Client: The target is the plasmid stabilization system protein from Candidatus Gottesmanbacteria.

Target sequence: MPLILPIGKKIHKQIKKYSLQKKFDKQTKLLILNPNHSSLNLEILEPKHRCVYSFRLDRKFRALCLFDIQKQTIEIIKITVHYQ

Starting nanobody, numbered sequentially: QVQLVESGGGSVQAGGSLRLSCAASGSTLSEYVVGWFRQAPGKEREGVAALLGRYNVPYYADSVKGRFTVSLDNAKNTVYLQMNSLKPEDTALYYCAAGDDDIDDLLLPERYAYWGQGTQVTVSA

The two are predicted to dock like this:
Amino acid sequence: MPLILPIGKKIHKQIKKYSLQKKFDKQTKLLILNPNHSSLNLEILEPKHRCVYSFRLDRKFRALCLFDIQKQTIEIIKITVHYQ
Amino acid sequence: QVQLVESGGGSVQAGGSLRLSCAASGSTLSEYVVGWFRQAPGKEREGVAALLGRYNVPYYADSVKGRFTVSLDNAKNTVYLQMNSLKPEDTALYYCAAGDDDIDDLLLPERYAYWGQGTQVTVSA
Repeated sequence: MPLILPIGKKIHKQIKKYSLQKKFDKQTKLLILNPNHSSLNLEILEPKHRCVYSFRLDRKFRALCLFDIQKQTIEIIKITVHYQ
Repeated sequence: QVQLVESGGGSVQAGGSLRLSCAASGSTLSEYVVGWFRQAPGKEREGVAALLGRYNVPYYADSVKGRFTVSLDNAKNTVYLQMNSLKPEDTALYYCAAGDDDIDDLLLPERYAYWGQGTQVTVSA
């Protein structure tokens, strides 16, 4: 099971600004325990070799993260509005 | 606080390539989100790609995925947009822009505070 690295101050600020704490906790738990869960909508971003993923927080926001396959760690790097 | 200057625009036939540069002074681009935008005549400015400078992580609009590549050279404080397999519909005035690390819409021009002057890209059939 991968470990989510400590959340940076800028990410904490975004979570607070958009009142996303409960959604963030729920979705990061799913990312660890059941990454195929449909509510997560986990997607790999181009270029795929960088191992950057996007997953849903709610209807409006997504998180971007870096997965380090060697260390089995996930770093949350951005909260952003979902594009379609 | 940051000054941006684009270069590398020009004319090319369809299928060709161009490399745009966005050189920055005043602040290091690794502290910003850098976006590339374009505006064709009579159209609204649209996001093409972005780079999360802190992580050196690119993000692309669907219309350019696989054809365009964004990269950062920290030593030169310059972001590049490599444009391959160019199409006539890629014809536009291209801008680079920089925004704070906490912007929440990577392809929305209104989120970006600093802008370059633009460089013209023309792709002929």

Consultant: Every structure and outcome here is a computed prediction, not a measurement.

Client: The first round is Leu106→Val, in the binder's CDR3, where leucine only grazes target Leu64, Lys78 and Thr80. Is that bad news for binding?

Consultant: Yes, predicted binding suffers, so the parent sequence, our best so far, stays. No reliable bound arrangement emerges, which such light contacts do little to explain.

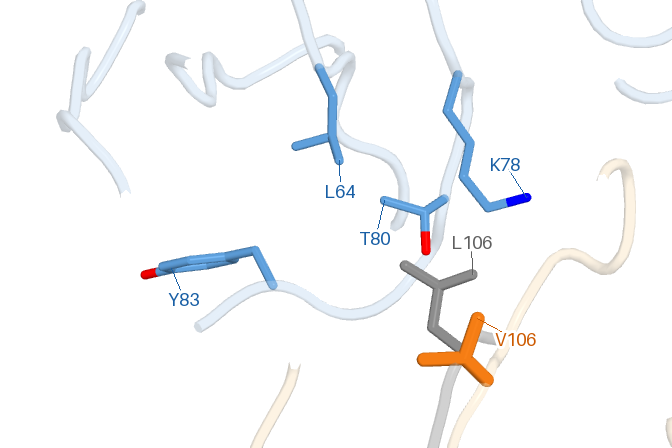
Leu106→Val near target Leu64, Lys78, Thr80 and Tyr83, with the old side chain gray, the new one orange and target residues blue. Each close-up shows one of several predicted models, with close polar atoms joined by dashes; the description keeps to bonds found in a majority of the models.

Client: In CDR2, Val57 rests against target Val52 and Ile77. How does Val57→Arg change affinity?

Consultant: It is predicted to lower it sharply, and the model cannot place the binder with confidence. A long, charged side chain probably suits this hydrophobic patch poorly, especially with target Arg50 nearby.

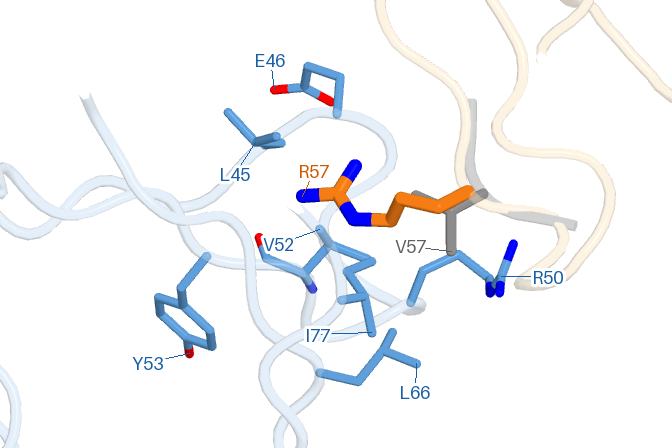
Val57→Arg overlaid on the parent's pose, near target Arg50, Val52 and Ile77.

Client: Binder Thr28, in CDR1, has no lasting contact, and Tyr59 touches target Leu45, Leu64 and Tyr83. Asp104 hydrogen-bonds and packs with target Tyr18, and bonds to Thr80 and Val81 through backbone. What's the verdict on Thr28→Ala/Tyr59→Leu/Asp104→Glu?

Consultant: Favorable: stronger predicted binding, and all three enter the parent sequence. Ala28 stays clear of the target, and Leu59 keeps only target Tyr83. Glu104 retains the aspartate's contacts and adds target Phe61. Elsewhere, binder Tyr55 gains a hydrogen bond to target Glu75, while Leu52 loses target Ile77. Glutamate's extra reach may help, but the credit is shared.

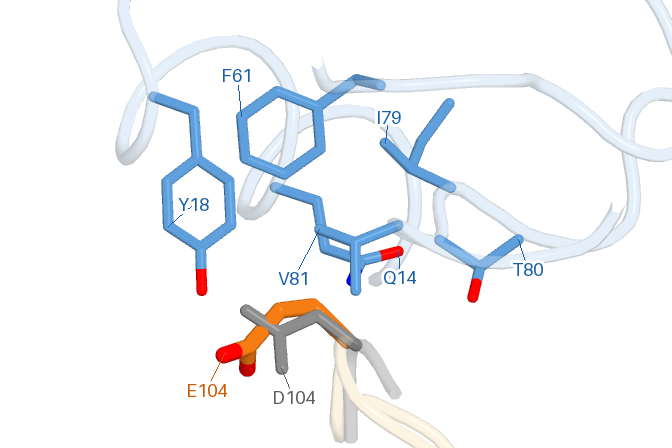
Asp104→Glu among target Tyr18, Phe61, Thr80 and Val81.

Client: I'm thinking about Leu52→Lys/Leu59→Ala. These leucines lie against target Lys78 and Tyr83, respectively. Worth it?

Consultant: Probably not; binding is predicted to fall steeply, with no dependable pose. Lysine may be repelled by target Lys78, and alanine offers Tyr83 little surface. Either could be responsible.

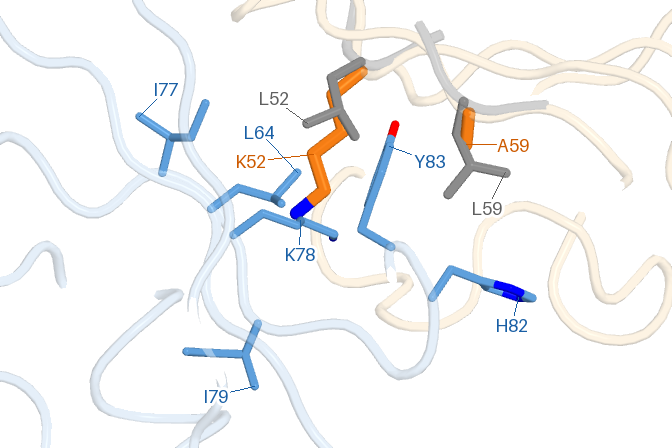
Leu52→Lys/Leu59→Ala overlaid on the parent's pose, near target Lys78 and Tyr83.

Client: Binder Tyr55 touches target Ile77, hydrogen-bonds to Glu75 and has a backbone bond with Arg50. Does Tyr55→Leu leave binding better or worse?

Consultant: Much worse, by prediction, and the placement becomes uncertain. Leucine is still hydrophobic, so the site seems to want something more, perhaps a broad aromatic face against target Ile77.

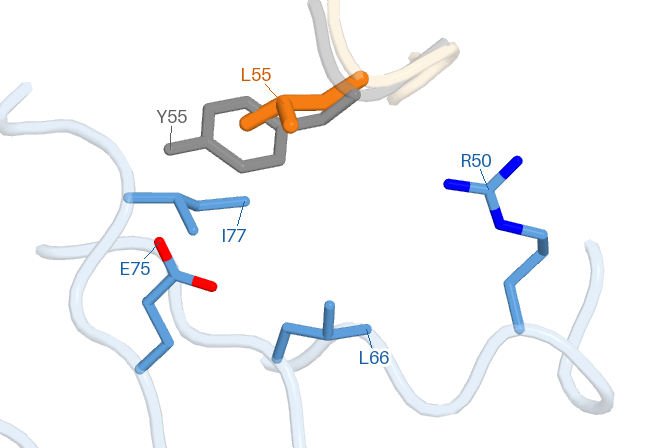
Tyr55→Leu beside target Arg50, Leu66, Glu75 and Ile77.

Client: Rate Asp105→Leu. The aspartate sits against target Val81 and His82 and hydrogen-bonds to that histidine.

Consultant: Very harmful, according to the prediction, which finds no convincing complex. Leucine's side chain cannot hydrogen-bond, and its extra hydrophobic surface apparently does not compensate.

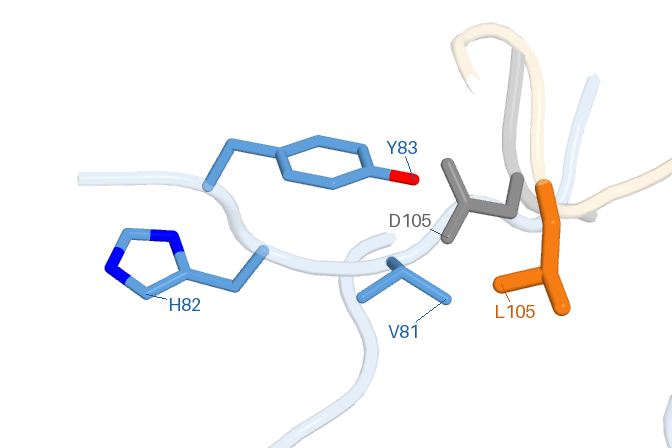
Asp105→Leu beside target Val81, His82 and Tyr83.

Client: Binder Val57 now touches just target Val52. Is Val57→Ile bad news?

Consultant: No, good news: predicted binding rises, and isoleucine is carried forward. It still touches target Val52. Binder Leu106 gains packing and a backbone hydrogen bond with target His82, while Tyr55 loses its bond to Glu75. One extra carbon may seat the binder better while preserving the branched, hydrophobic shape.

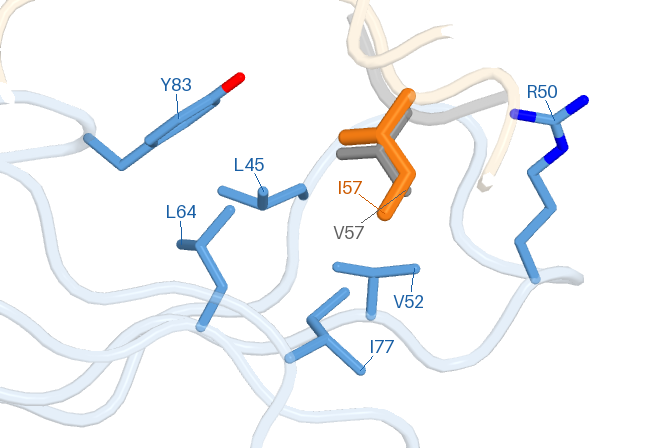
Val57→Ile near target Leu45, Arg50, Val52 and Tyr83.

Client: Binder Leu59 contacts target His82 and Tyr83, Ile103 has a backbone bond with Lys78, and Leu107 leans on His82. How does Leu59→Pro/Ile103→Thr/Leu107→Tyr change affinity?

Consultant: It is expected to lower it greatly, and no trustworthy pose remains. Proline could distort the backbone, threonine removes hydrophobic bulk, and tyrosine could crowd target His82. Their effects cannot be separated.

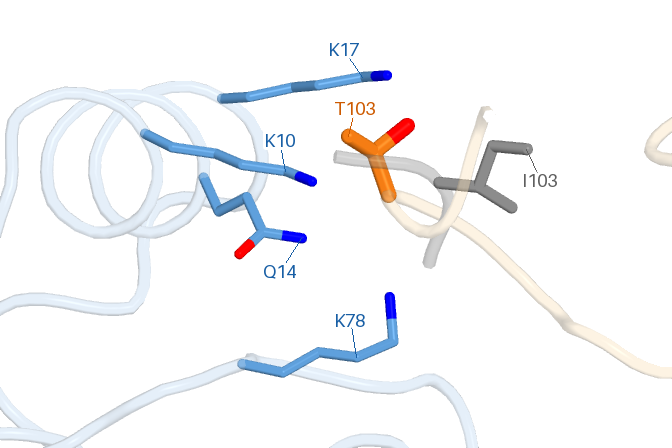
Ile103→Thr near target Lys10, Gln14, Lys17 and Lys78.

Client: What's the verdict on Glu104→Ile? Glutamate hydrogen-bonds to target Tyr18, touches Tyr18 and Phe61, and has backbone bonds with Thr80 and Val81.

Consultant: Unfavorable: far weaker predicted binding. Isoleucine packs against target Tyr18, Phe61, Ile79 and Val81, keeps the Val81 backbone bond and adds one with Tyr83. But the Tyr18 and Thr80 hydrogen bonds disappear, and binder Pro58, Leu59 and Leu106 lose contacts with target His82 or Tyr83. Added packing seems a poor substitute for those polar links.

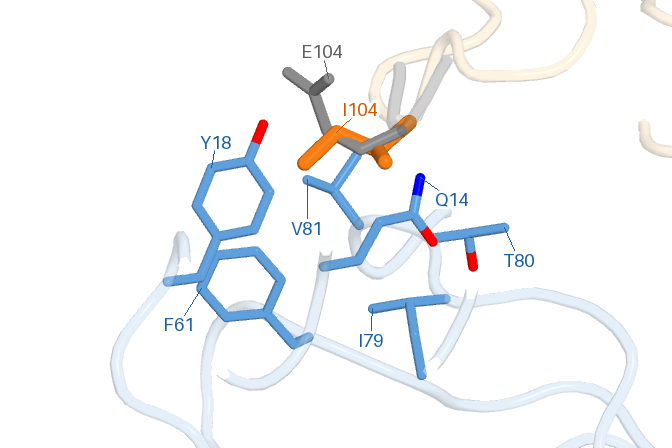
Glu104→Ile among target Tyr18, Phe61, Ile79, Thr80 and Val81.

Client: Binder Asn56 has packing and a backbone bond with target Arg50, and Leu59 touches His82 and Tyr83. Asp101 has a salt bridge with target Lys10 and a backbone bond with Lys78. Is Asn56→Trp/Leu59→Trp/Asp101→Gly worth it?

Consultant: Probably not; a large drop is predicted, without a settled pose. The tryptophans may be too bulky, and glycine gives up the charge pair and may loosen CDR3. None is tested alone.

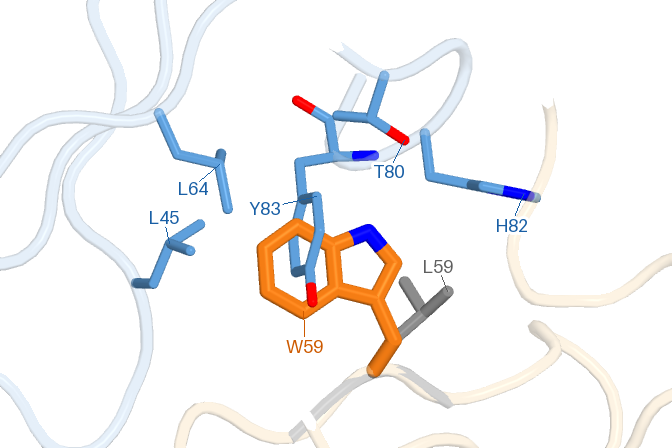
Leu59→Trp overlaid on the parent's pose, near target Leu45, His82 and Tyr83.

Client: Binder Asp102 and Ile103 have backbone hydrogen bonds with target Gln14 and Lys78, respectively. Is binding better or worse with Asp102→Leu/Ile103→Trp?

Consultant: Far worse in the model, which cannot settle on a complex. Backbone bonds can in principle survive a replacement, so perhaps these side chains disturb the loop's fit in polar surroundings.

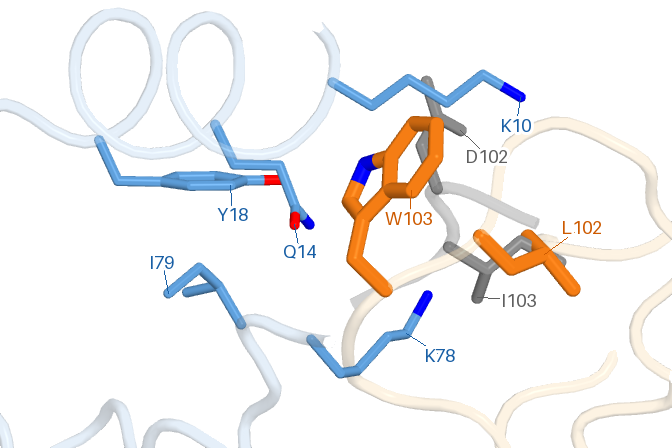
Asp102→Leu/Ile103→Trp overlaid on the parent's pose, near target Lys10, Gln14 and Lys78.

Client: Rate Asn56→Gly. The asparagine still has its packing and backbone bond with target Arg50.

Consultant: Beneficial, as predicted binding goes, so it joins the parent sequence. Glycine merely brushes target Pro47, but binder Ile57 now reaches Leu45 and Arg50, and Asp100 forms a salt bridge with target Lys10. Glycine's small size and flexibility probably let its neighbor settle closer.

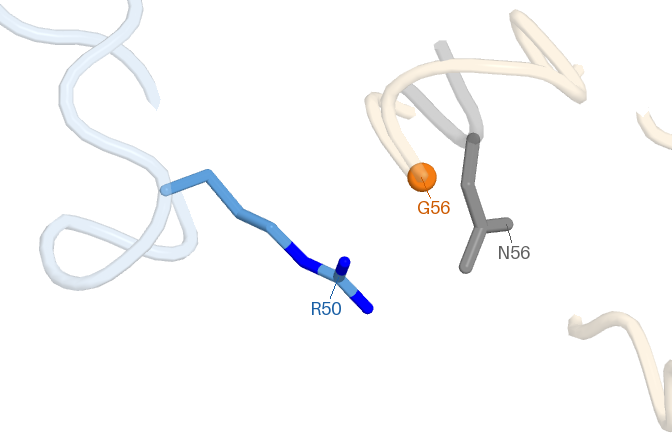
Asn56→Gly beside target Arg50.

Client: Binder Leu106 now rests on target His82, with a backbone bond to it. Is Leu106→Glu bad news?

Consultant: No, computed binding improves, and glutamate is kept. It trades target His82 for packing and a salt bridge with Lys78, plus a hydrogen bond to Thr80. Binder Ile57 also gains a backbone bond with target Tyr83. A flexible acid plausibly complements this lysine and threonine better than a hydrocarbon does.

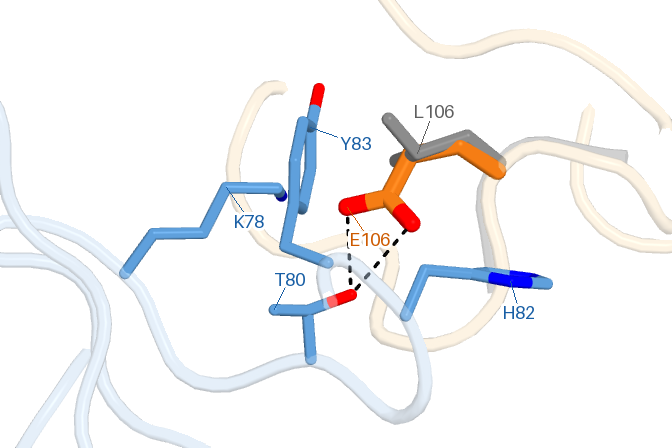
Leu106→Glu near target Lys78, Thr80, His82 and Tyr83.

Client: Binder Ile57 nestles among target Leu45, Arg50, Val52 and Tyr83, with that backbone bond. Asp105 still touches target Val81 and hydrogen-bonds to His82. How does Ile57→Asn/Asp105→Ser change affinity?

Consultant: Predicted affinity falls a long way, and no credible pose is found. Asparagine puts a polar amide in a largely hydrophobic patch, while serine is shorter than aspartate and uncharged. Both may contribute.

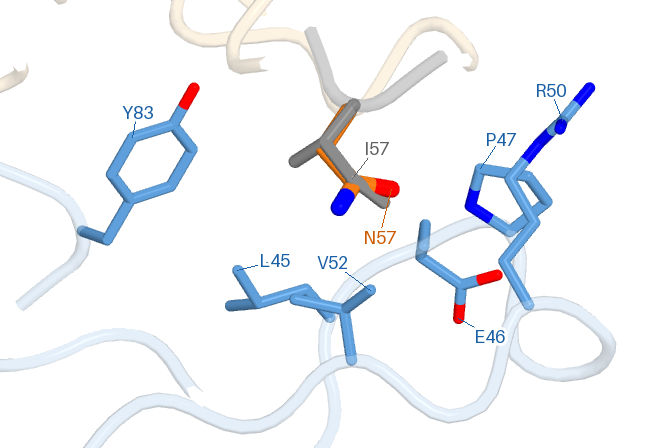
Ile57→Asn overlaid on the parent's pose, near target Leu45, Arg50, Val52 and Tyr83.

Client: What's the verdict on Glu106→His, given glutamate's salt bridge with target Lys78 and hydrogen bond to Thr80?

Consultant: Unfavorable: much weaker modelled binding. Histidine touches target Lys78 and His82 and has a backbone bond with the latter, but both of glutamate's bonds go. Binder Leu52 loses target Tyr83, and Ile57 loses Arg50 and its backbone bond with Tyr83. Negative charge seems to matter here, beyond mere polarity.

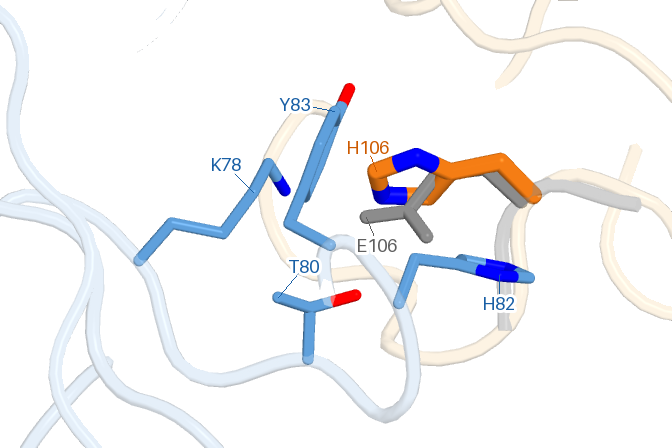
Glu106→His near target Lys78, Thr80, His82 and Tyr83.

Client: I'm considering Gly56→Asn, where glycine only skims target Pro47 and Arg50. Worth it?

Consultant: Probably not; binding is predicted to fall, so glycine stays. Asparagine regains target Arg50, while binder Ile57 loses it. This mirrors the earlier replacement and suggests that position 56 serves best by leaving room.

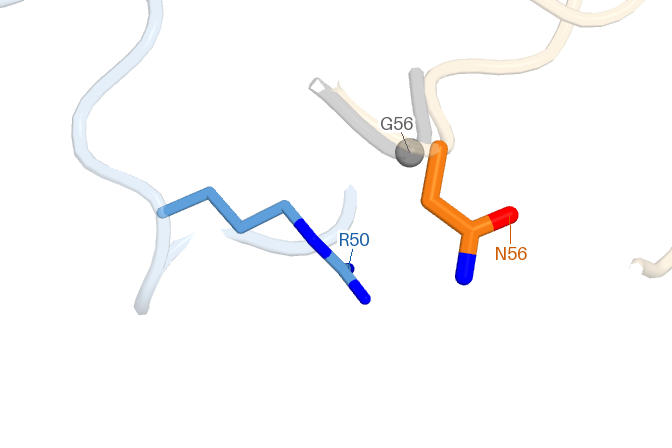
Gly56→Asn beside target Arg50.

Client: Binder Tyr55 touches target Ile77 and has a backbone bond with Arg50, and Asp102 has one with Gln14. Does Tyr55→Trp/Asp102→Gln leave binding better or worse?

Consultant: Better, by prediction, and both are adopted. Trp55 keeps target Ile77, though not the Arg50 bond. Gln102 keeps the Gln14 bond, lies against target Lys10 and hydrogen-bonds to the backbone of Ile77. Keeping an aromatic ring and adding a longer polar side chain both make sense, but neither is isolated.

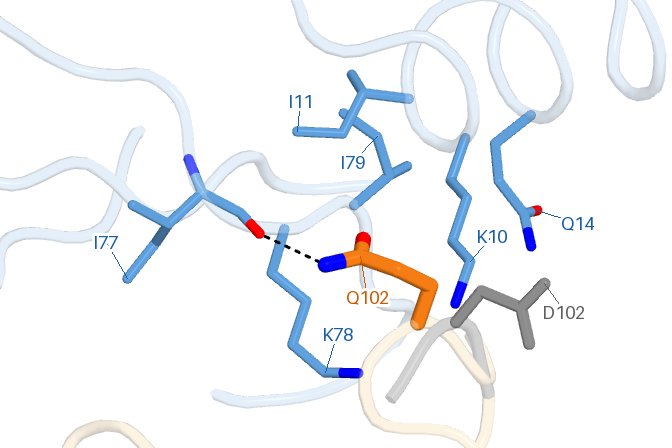
Asp102→Gln near target Lys10, Gln14 and Ile77.

Client: Rate Ile57→Trp/Leu107→Lys. Isoleucine still contacts target Leu45, Arg50, Val52 and Tyr83, and leucine touches His82.

Consultant: Severely harmful, the prediction says, with no well-defined complex. Tryptophan may overfill the space that suits isoleucine, and lysine brings positive charge toward a lysine-rich target. Either might suffice.

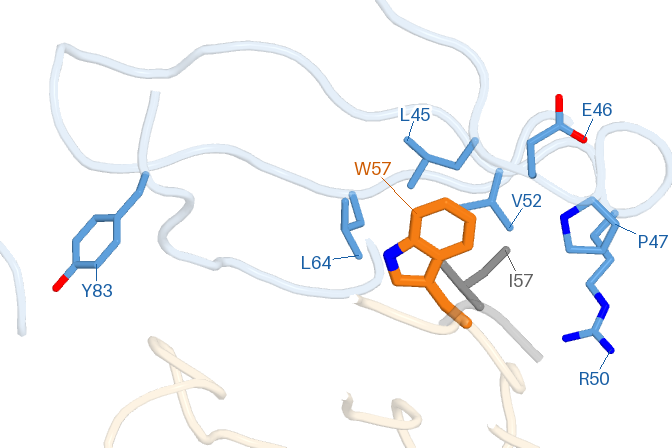
Ile57→Trp overlaid on the parent's pose, near target Leu45, Arg50, Val52 and Tyr83.

Client: Which design comes out best overall?

Consultant: The parent sequence carrying Thr28→Ala/Tyr55→Trp/Asn56→Gly/Val57→Ile/Tyr59→Leu/Asp102→Gln/Asp104→Glu/Leu106→Glu. It is predicted to bind far better than the start, with a confidently modelled interface.

Final sequence: QVQLVESGGGSVQAGGSLRLSCAASGSALSEYVVGWFRQAPGKEREGVAALLGRWGIPLYADSVKGRFTVSLDNAKNTVYLQMNSLKPEDTALYYCAAGDDQIEDELLPERYAYWGQGTQVTVSA

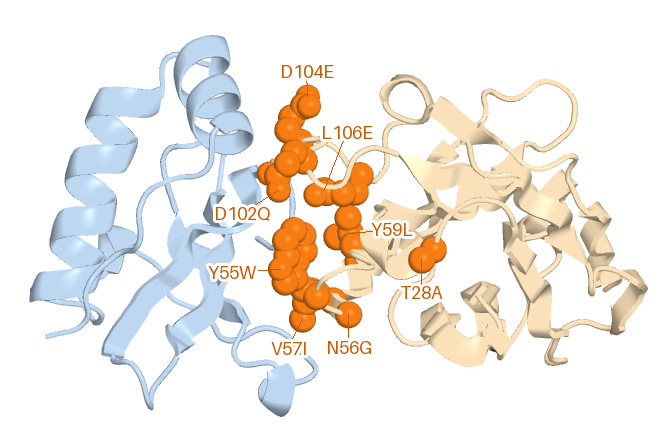
The final complex, with the target pale blue, the binder pale orange and side chains that differ from the start as orange spheres.

Client: So what does this target want from a binder?

Consultant: The predictions favor a mostly hydrophobic CDR2 and an acidic CDR3. In CDR2, that means an aromatic at 55 against target Ile77, glycine at 56, and isoleucine at 57 among target Leu45, Arg50, Val52 and Tyr83. Leucines at binder 52, 59 and 107 pack around target Lys78, His82 and Tyr83, though they are only changed in combinations.

In CDR3, they favor Asp100 facing target Lys10, an acid at 104 bonding to Tyr18, Asp105 at His82, and Glu106 at Lys78 and Thr80. Binder positions 101 to 104 supply backbone bonds with target Gln14, Lys78, Thr80 and Val81, and polar glutamine fits at 102.

They argue against arginine at 57, leucine at 55, hydrophobic replacements for the acids at 104 and 105, and valine or histidine at 106. Less certainly, they also disfavor added lysines and tryptophan at 56, 57, 59 or 103.